# Nanobody mutants against a thioredoxin domain-containing protein

The target was a thioredoxin domain-containing protein.

Target sequence: MKNLSIALLLVLFAFTAKSQSADERGYIVKVGDQAPDNFELVLANGQKTSLKQLRGKVVILQFTASWCSVCRTEMPHLESDVWKAYQNKNVVLIGVDRDEPLAKVQKFHEDMKITYPLALDPGADIFGLFADKKSGVTRNVVIDQNGKIAYLTRLYDTNEFNQMLKAIDGLVKNPVAASE

Starting nanobody, numbered sequentially along the chain: EVQLVESGGGLVQAGGSLRLFCAASGFTFGYSAMAWLRQAPGKRREWVAYIIPVGIASYADSVRDRFTISRDNAKNTVSLQMNSLKPEDTAIYFCAAIEKPGLGKIFKIEDLDHWGQGTQVTVSS

Predicted starting complex, target first:
């Protein structure tokens, strides 16, 4: 009796996406997660980028909308304390404007007198990767040089905002080395 | 008082490469959008590329994948690497700046605040 020893071993690595329920603040993501990055950032100035193209930089995504009064209160502080304060230090601040058309986003940018870019988010599809679409805007997501979430804020609480600034400063002073 | 000084132009054969440089002074470079434009004989000035303060760039379709704009905020310089040059790239190349770019709008040529004198690039067939 001859043993038949031909086994074709097909090892299929099933990629299972980790499903996360929203936390008490409406976040789907948490500190330590790799940020969702399968989307393009279409800026109101006509430029396009992505989180993948921004590797090596500290990225802050501000989730906002023109109708958000708390966002309007926070945005001058984002302009002065993040965007201008970390100019030339490999820090990028981009506001992601929830489900508003280009003309409205351009007017919002003008009215707020900010100089950092705003991105379009039709259908809140980008927002929905980070937070439950039934929850509100006014969120900051700090993403390190390797694309990992380092800090999250909800609403404009000055203590939490100051802790976000400390997190950004720590990443600037001690950059996370790039991984493959 | 504001100066944009281009260099690196010259004569090159088709398929060759050149690197243009622009040295900027007299304004706050780190807040500014920087651009390269060109003007071929008998044609209007046209966008080649522009780059905002944090290094996000845009290109004209005719130069996409052949040209690369970059900036060095520590040295107040912007450069344009031009590869795979064609006779159609023959033009005067201008460095330009927007001091306070409204990053909420598509930039127009009339938004440019400052211009250099230009540098000639000639691509022979």
């Amino acid at each position: 009796m001859k043993n038949l020893s031909i086994a074709l071993l097909l090892v299929l690595f099933a990629f299972t996406a980790k499903s996360q329920s929203a936390d008490e603040r409406g976040y789907i993501v948490k500190v330590g997660d790799q940020a969702p990055d399968n989307f393009e950032l279409v800026l109101a100035n006509g430029q396009k980028t992505s989180l993948k193209q921004l590797r090596g930089k500290v990225v802050i995504l501000q989730f906002t909308a023109s109708w958000c009064s708390v966002c309007r209160t926070e945005m001058p502080h984002l302009e002065s304390d993040v965007w201008k304060a970390y100019q030339n230090k490999n820090v990028v601040l981009i506001g992601v404007d929830r489900d508003e058309p280009l003309a409205k986003v351009q007017k919002f940018h003008e009215d707020m007198k900010i100089t950092y870019p705003l991105a379009l988010d039709p259908g809140a599809d980008i927002f929905g990767l980070f937070a439950d679409k039934k929850s509100g805007v006014t969120r900051n997501v700090v993403i390190d040089q390797n694309g990992k979430i380092a800090y999250l804020t909800r609403l404009y609480d000055t203590n939490e905002f100051n802790q976000m600034l400390k997190a950004i400063d720590g990443l600037v002073k001690n950059p996370v080395a790039a991984s493959e | 008082e504001v100066q944009l000084v281009e260099s690196g132009g010259g004569l090159v054969q088709a398929g060759g490469s050149l690197r243009l440089f622009c040295a900027a002074s007299g304004f706050t470079f780190g807040y500014s959008a920087m651009a390269w434009l060109r003007q071929a004989p008998g044609k209007r000035r046209e966008w080649v590329a522009y780059i905002i303060p944090v290094g996000i760039a845009s290109y004209a379709d005719s130069v996409r994948d052949r040209f690369t704009i970059s900036r060095d905020n520590a040295k107040n310089t912007v450069s344009l690497q031009m590869n795979s040059l064609k006779p159609e790239d023959t033009a005067i190349y201008f460095c330009a700046a927007i001091e306070k770019p409204g990053l909420g709008k598509i930039f127009k040529i009339e938004d440019l605040d400052h211009w250099g004198q230009g540098t000639q690039v000639t691509v022979s067939s």

All structures and binding changes were computed predictions, not laboratory measurements.

1. Isoleucine 52, in the nanobody's CDR2, was mutated to tyrosine. The isoleucine had rested against Gln47, on a strand of the target. The mutation was predicted to diminish binding, and the starting design was retained. The mutant could not be placed on the target with confidence, so its contacts were unknown, but the aromatic ring may have been too bulky for the site.

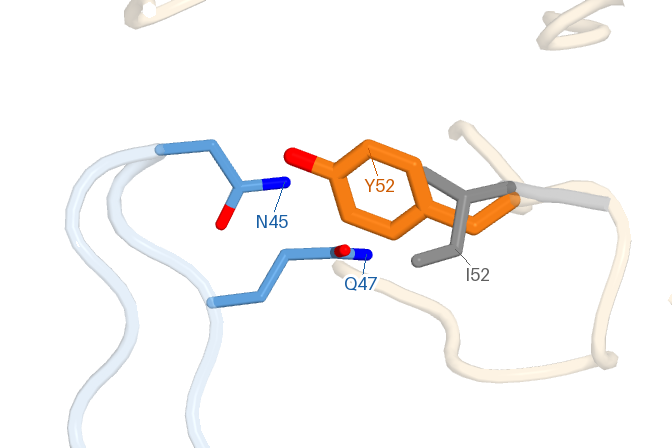
Isoleucine 52 to tyrosine, overlaid on the earlier design's pose, with the old side chain in gray, the new one in orange and target Asn45 and Gln47 in blue. Dashes in these pictures mark polar contacts in a single prediction; only those that persist from model to model count as bonds in the text.

2. Isoleucine 56 in CDR2 was changed to arginine. It had lain across target Gln47 and Thr49 while its backbone hydrogen-bonded to Gln47. Predicted affinity decreased sharply, and the mutation was dropped. No reliable binding geometry emerged. A long, charged side chain was probably a poor substitute for a compact hydrophobic one against this strand.

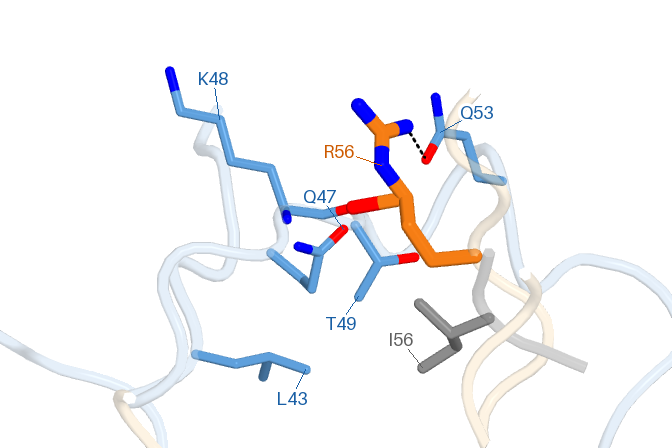
Isoleucine 56 to arginine, with target Leu43, Gln47, Lys48, Thr49 and Gln53.

3. In CDR3, leucine 103 was mutated to phenylalanine. The leucine had nestled against a target loop at Thr115, Tyr116 and Pro117. This mutant was expected to be a weaker binder than the starting design and was set aside. Its position on the target was uncertain. Both residues are hydrophobic, which suggested that the size or shape of the ring was the problem.

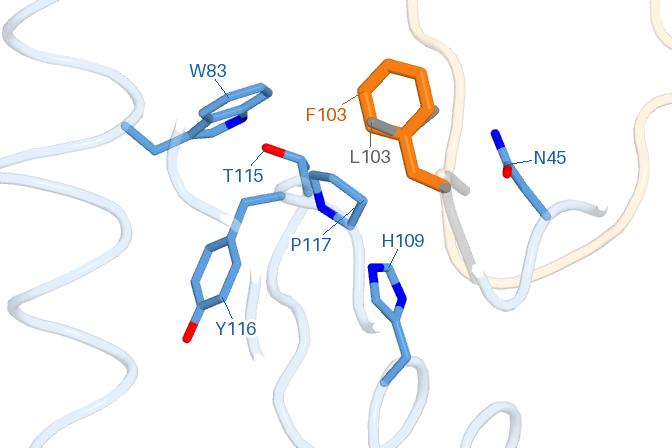
Leucine 103 to phenylalanine, among target residues including Thr115, Tyr116 and Pro117.

4. Leucine 103 was next changed to glycine, removing the side chain that met target Thr115, Tyr116 and Pro117. The mutation was predicted to diminish binding greatly, so leucine stayed. The modelled complex was too uncertain to interpret. Lost hydrophobic contact was a likely cause, perhaps along with a more flexible CDR3.

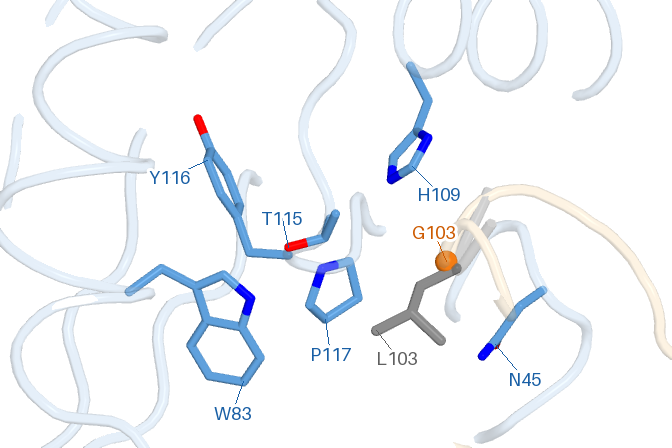
Leucine 103 to glycine, with target Asn45, Trp83, His109 and Thr115 through Pro117.

5. Isoleucine 106 in CDR3, which had leaned on Asn45 in a target loop, was mutated to lysine. Predicted affinity increased, and this mutant became the best design so far. Lys106 lay against target Gly46 instead. A flexible, charged side chain may have suited this polar loop better, although no salt bridge appeared and the shifted contact did not by itself explain the gain.

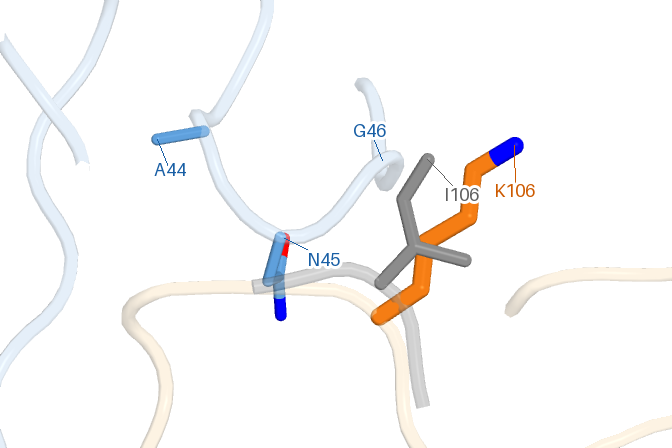
Isoleucine 106 to lysine, beside target Ala44, Asn45 and Gly46.

6. With Lys106 carried forward, serine 58 in CDR2 was changed to asparagine. The serine had formed a hydrogen bond with target Gln47. The mutant was expected to be a much weaker binder and was not kept. It had no dependable placement on the target. Asparagine can also form hydrogen bonds, but its larger amide probably could not reproduce the geometry of the short hydroxyl.

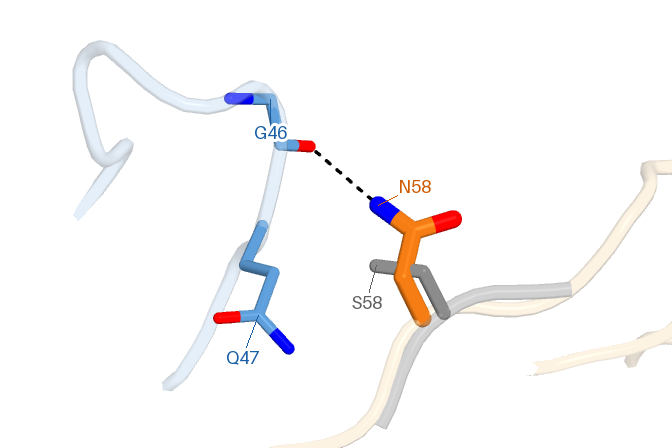
Serine 58 to asparagine, near target Gly46 and Gln47.

7. Glycine 104 in CDR3 was mutated to isoleucine. The glycine had only grazed target Ala44 and Asn45 in a loop, and Gln106 and His109 on a helix. Predicted affinity decreased steeply, and glycine was retained. The new contacts could not be assigned reliably. The nanobody's backbone may have passed too close to the target here to leave room for a branched side chain.

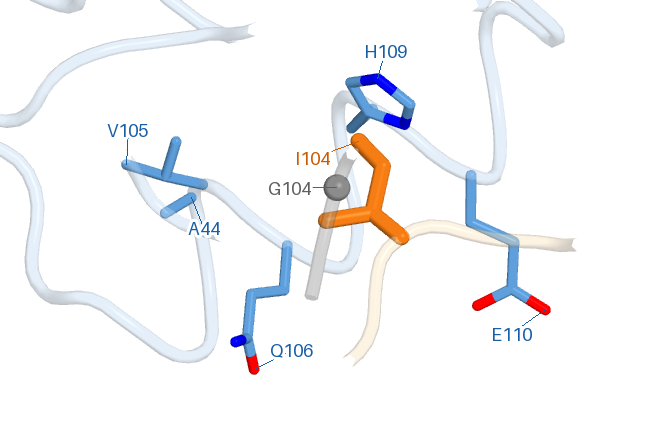
Glycine 104 to isoleucine, overlaid on the earlier design's pose, with target Ala44, Val105, Gln106, His109 and Glu110.

8. Valine 54 in CDR2 was changed to glycine. The valine had touched target Trp83 and Val92, and its backbone had hydrogen-bonded to target Lys57. The mutation was predicted to boost binding and joined Lys106 in the best design so far. Gly54 kept the backbone bond but gave up the side-chain packing. Elsewhere, nanobody Pro53 gained contact with target Trp83, nanobody Ile52 with target Gln47, and nanobody Tyr31 with target Lys84. Removing the valine may have let the surrounding residues settle closer to the target.

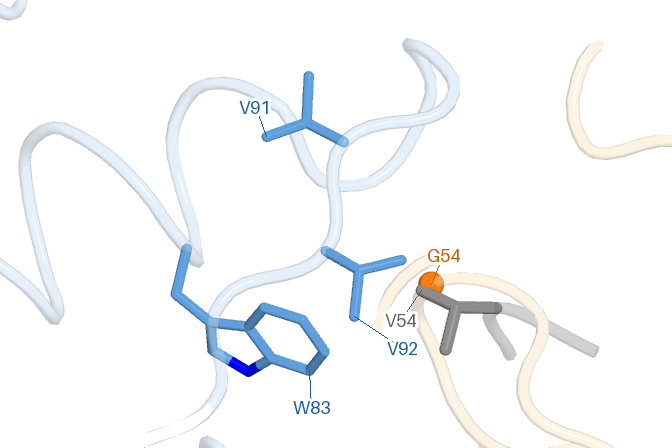
Valine 54 to glycine, with target Trp83, Val91 and Val92.

9. In the design carrying Gly54 and Lys106, glycine 104 was mutated to proline. By now, the backbone of Gly104 made a hydrogen bond to target Gln106. A far weaker binder was expected, and the mutation was discarded. No trustworthy arrangement of the complex was found. Proline restricts the backbone and lacks an amide hydrogen, so it may have disrupted that bond. Together with the isoleucine mutant, this suggested a need for glycine's small size or conformational freedom.

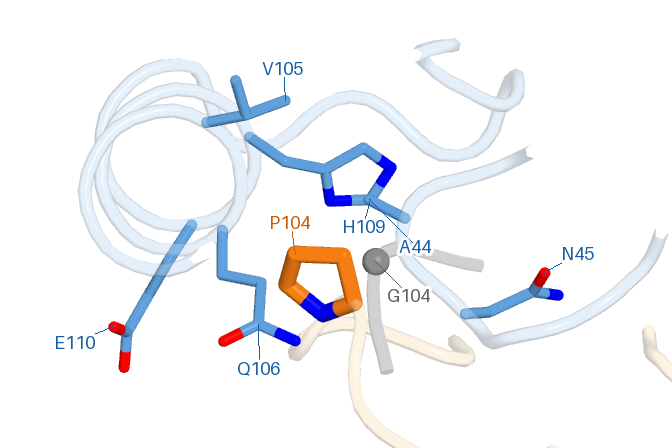
Glycine 104 to proline, among target residues including Asn45, Gln106 and His109.

10. Isoleucine 52, in contact with target Gln47, was changed to asparagine. This was predicted to diminish binding severely, and the best design so far was unchanged. Where the mutant would sit was unclear. Asparagine is no bulkier than isoleucine, so the loss of nonpolar surface was a likelier cause than crowding.

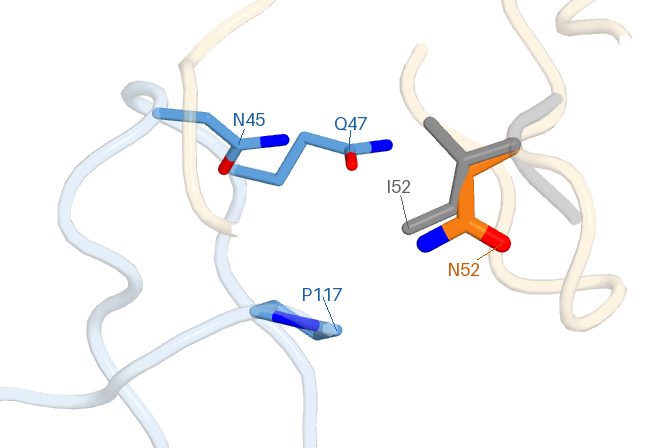
Isoleucine 52 to asparagine, overlaid on the earlier design's pose, with target Asn45, Gln47 and Pro117.

11. Serine 58 to asparagine was tried again, now with Gly54 present. The serine had still been hydrogen-bonded to target Gln47. Predicted affinity decreased by a wide margin, and serine stayed. Asn58 only brushed Gln47 and made no hydrogen bond to it, supporting the idea that this interaction depended on serine's length and geometry.

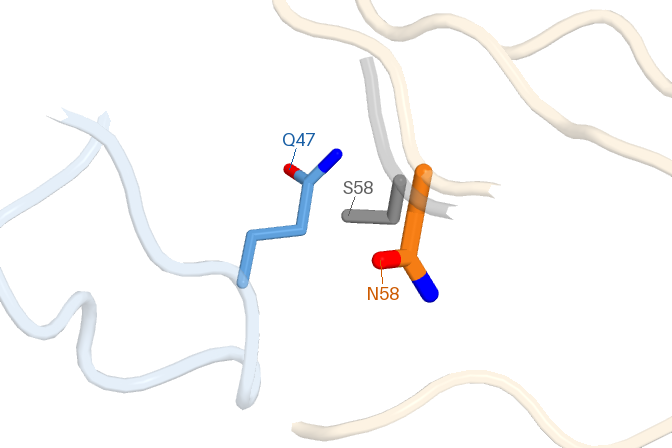
Serine 58 to asparagine, beside target Gln47.

12. Tyrosine 31 in CDR1 was mutated to arginine. The tyrosine had rested on Lys84 in a target helix and Gln87 in the loop beyond it. Predicted affinity was essentially unchanged, and the mutation was not carried forward. Arg31 stayed against Gln87 but lost the contact with Lys84. Its long side chain apparently replaced enough of the ring's packing, and the Lys84 contact may have contributed little.

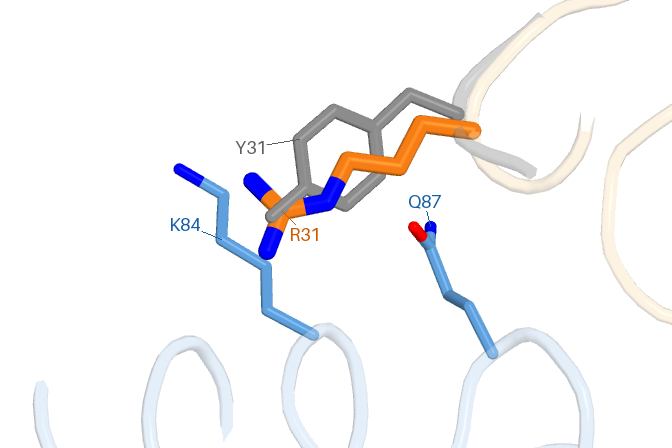
Tyrosine 31 to arginine, with target Lys84 and Gln87.

13. Tyrosine 50 in CDR2, which had pressed against target Gln47, was changed to serine. The mutant was expected to be a weaker binder, so tyrosine was kept. Ser50 scarcely reached Gln47, and nanobody Ser58 exchanged its hydrogen bond to that residue for simple packing. The ring probably both covered Gln47 and helped orient it toward Ser58.

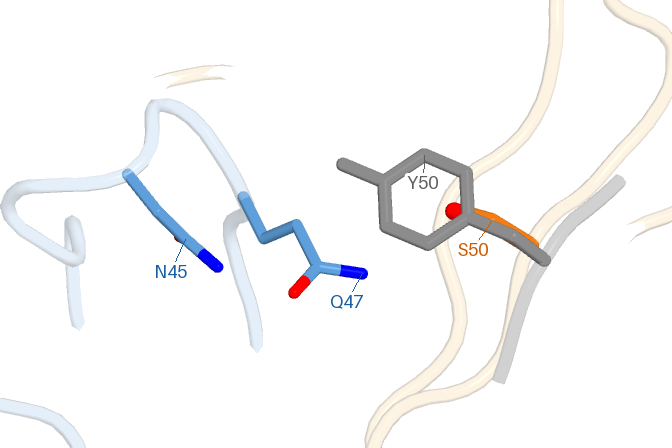
Tyrosine 50 to serine, near target Asn45 and Gln47.

14. Isoleucine 52 was mutated to glutamate, again replacing a side chain that lay against target Gln47. Predicted affinity decreased greatly, and the mutation was dropped. The mutant's contacts could not be established, but partly burying a charge was likely to be costly. Across the substitutions at this position, bulky tyrosine did less harm than asparagine or glutamate, suggesting that hydrophobic character mattered most and shape also counted.

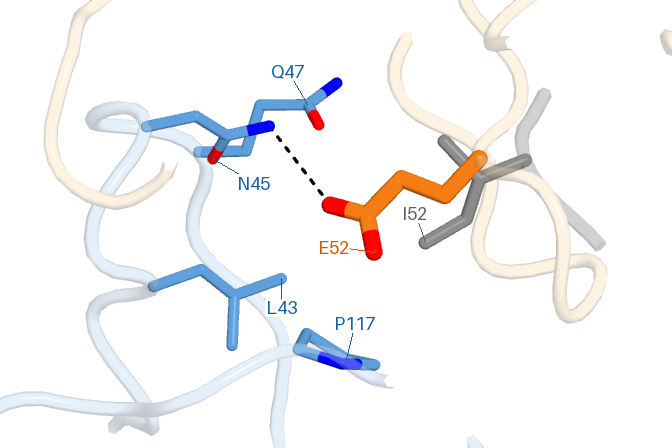
Isoleucine 52 to glutamate, with target Leu43, Asn45, Gln47 and Pro117.

15. Glycine 102 in CDR3, which had made no consistent contact with the target, was changed to asparagine. The mutation was predicted to boost binding and was added to the best design so far. Asn102 made only glancing contact with target His109, while neighbouring Leu103 in the nanobody lost its packing against target Thr115 and Tyr116. These contacts did not explain the gain, though replacing a glycine may have steadied the loop.

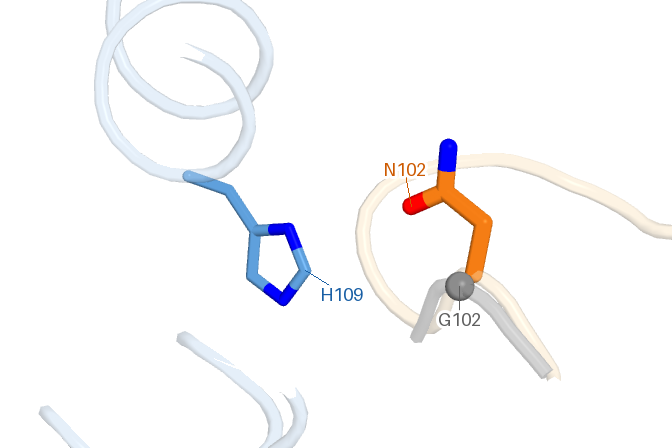
Glycine 102 to asparagine, beside target His109.

16. Leucine 103 to phenylalanine was repeated with Asn102 in place. In this design the leucine had packed only against target Pro117. The mutant was expected to be a much weaker binder, and leucine was retained. Phe103 reached target Thr115 as well as Pro117, so the penalty did not reflect a simple loss of contact. As with the earlier phenylalanine mutant, the rigid ring may have fitted less well than leucine's branched chain.

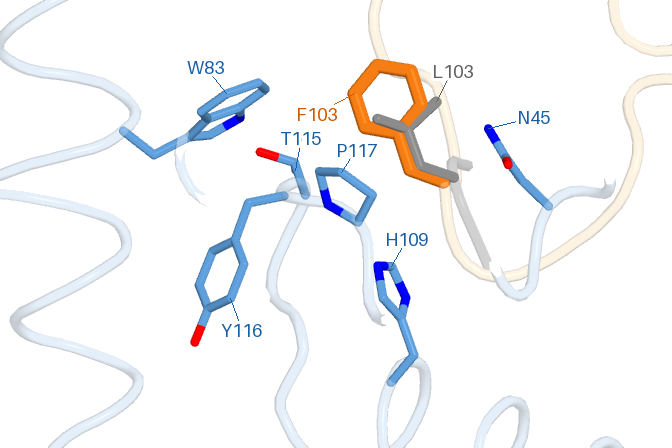
Leucine 103 to phenylalanine, with target Asn45, Trp83, His109, Thr115, Tyr116 and Pro117.

The best design overall combined valine 54 to glycine, glycine 102 to asparagine and isoleucine 106 to lysine. It was expected to be a far stronger binder than the starting nanobody, and its interface was modelled with confidence.

Final sequence: EVQLVESGGGLVQAGGSLRLFCAASGFTFGYSAMAWLRQAPGKRREWVAYIIPGGIASYADSVRDRFTISRDNAKNTVSLQMNSLKPEDTAIYFCAAIEKPNLGKKFKIEDLDHWGQGTQVTVSS

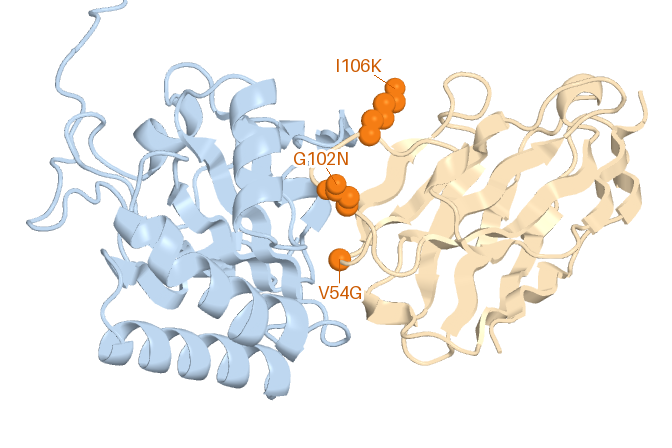
The whole final complex, with the target in pale blue, the nanobody in pale orange and the side chains that differ from the start as orange spheres.

The predictions favored a binder that surrounded target Gln47 with CDR2 residues: an aromatic ring at position 50, branched hydrophobic side chains at 52 and 56, and a small hydrogen-bonding serine at 58. Ile56 also covered target Leu43 and Thr49 and bonded to Gln47 through its backbone. In CDR3, they favored leucine at 103 against target Pro117 and glycine at 104, whose backbone bonded to target Gln106. Nanobody Tyr31 lay on target Lys84 and Gln87, although arginine served about as well. Nanobody Pro53 on target Trp83 and framework Asn73, hydrogen-bonded to target Asn88, completed the interface, but neither was varied.

Around this core, the predictions preferred glycine at nanobody position 54, asparagine at 102 and lysine at 106. They disfavored tyrosine and especially asparagine or glutamate at 52, arginine at 56, asparagine at 58, and trimming Tyr50 to serine. They also penalized exchanging Leu103 for phenylalanine or glycine, and Gly104 for isoleucine or proline. A side chain's fit appeared to matter more to predicted affinity than how much of the target it touched.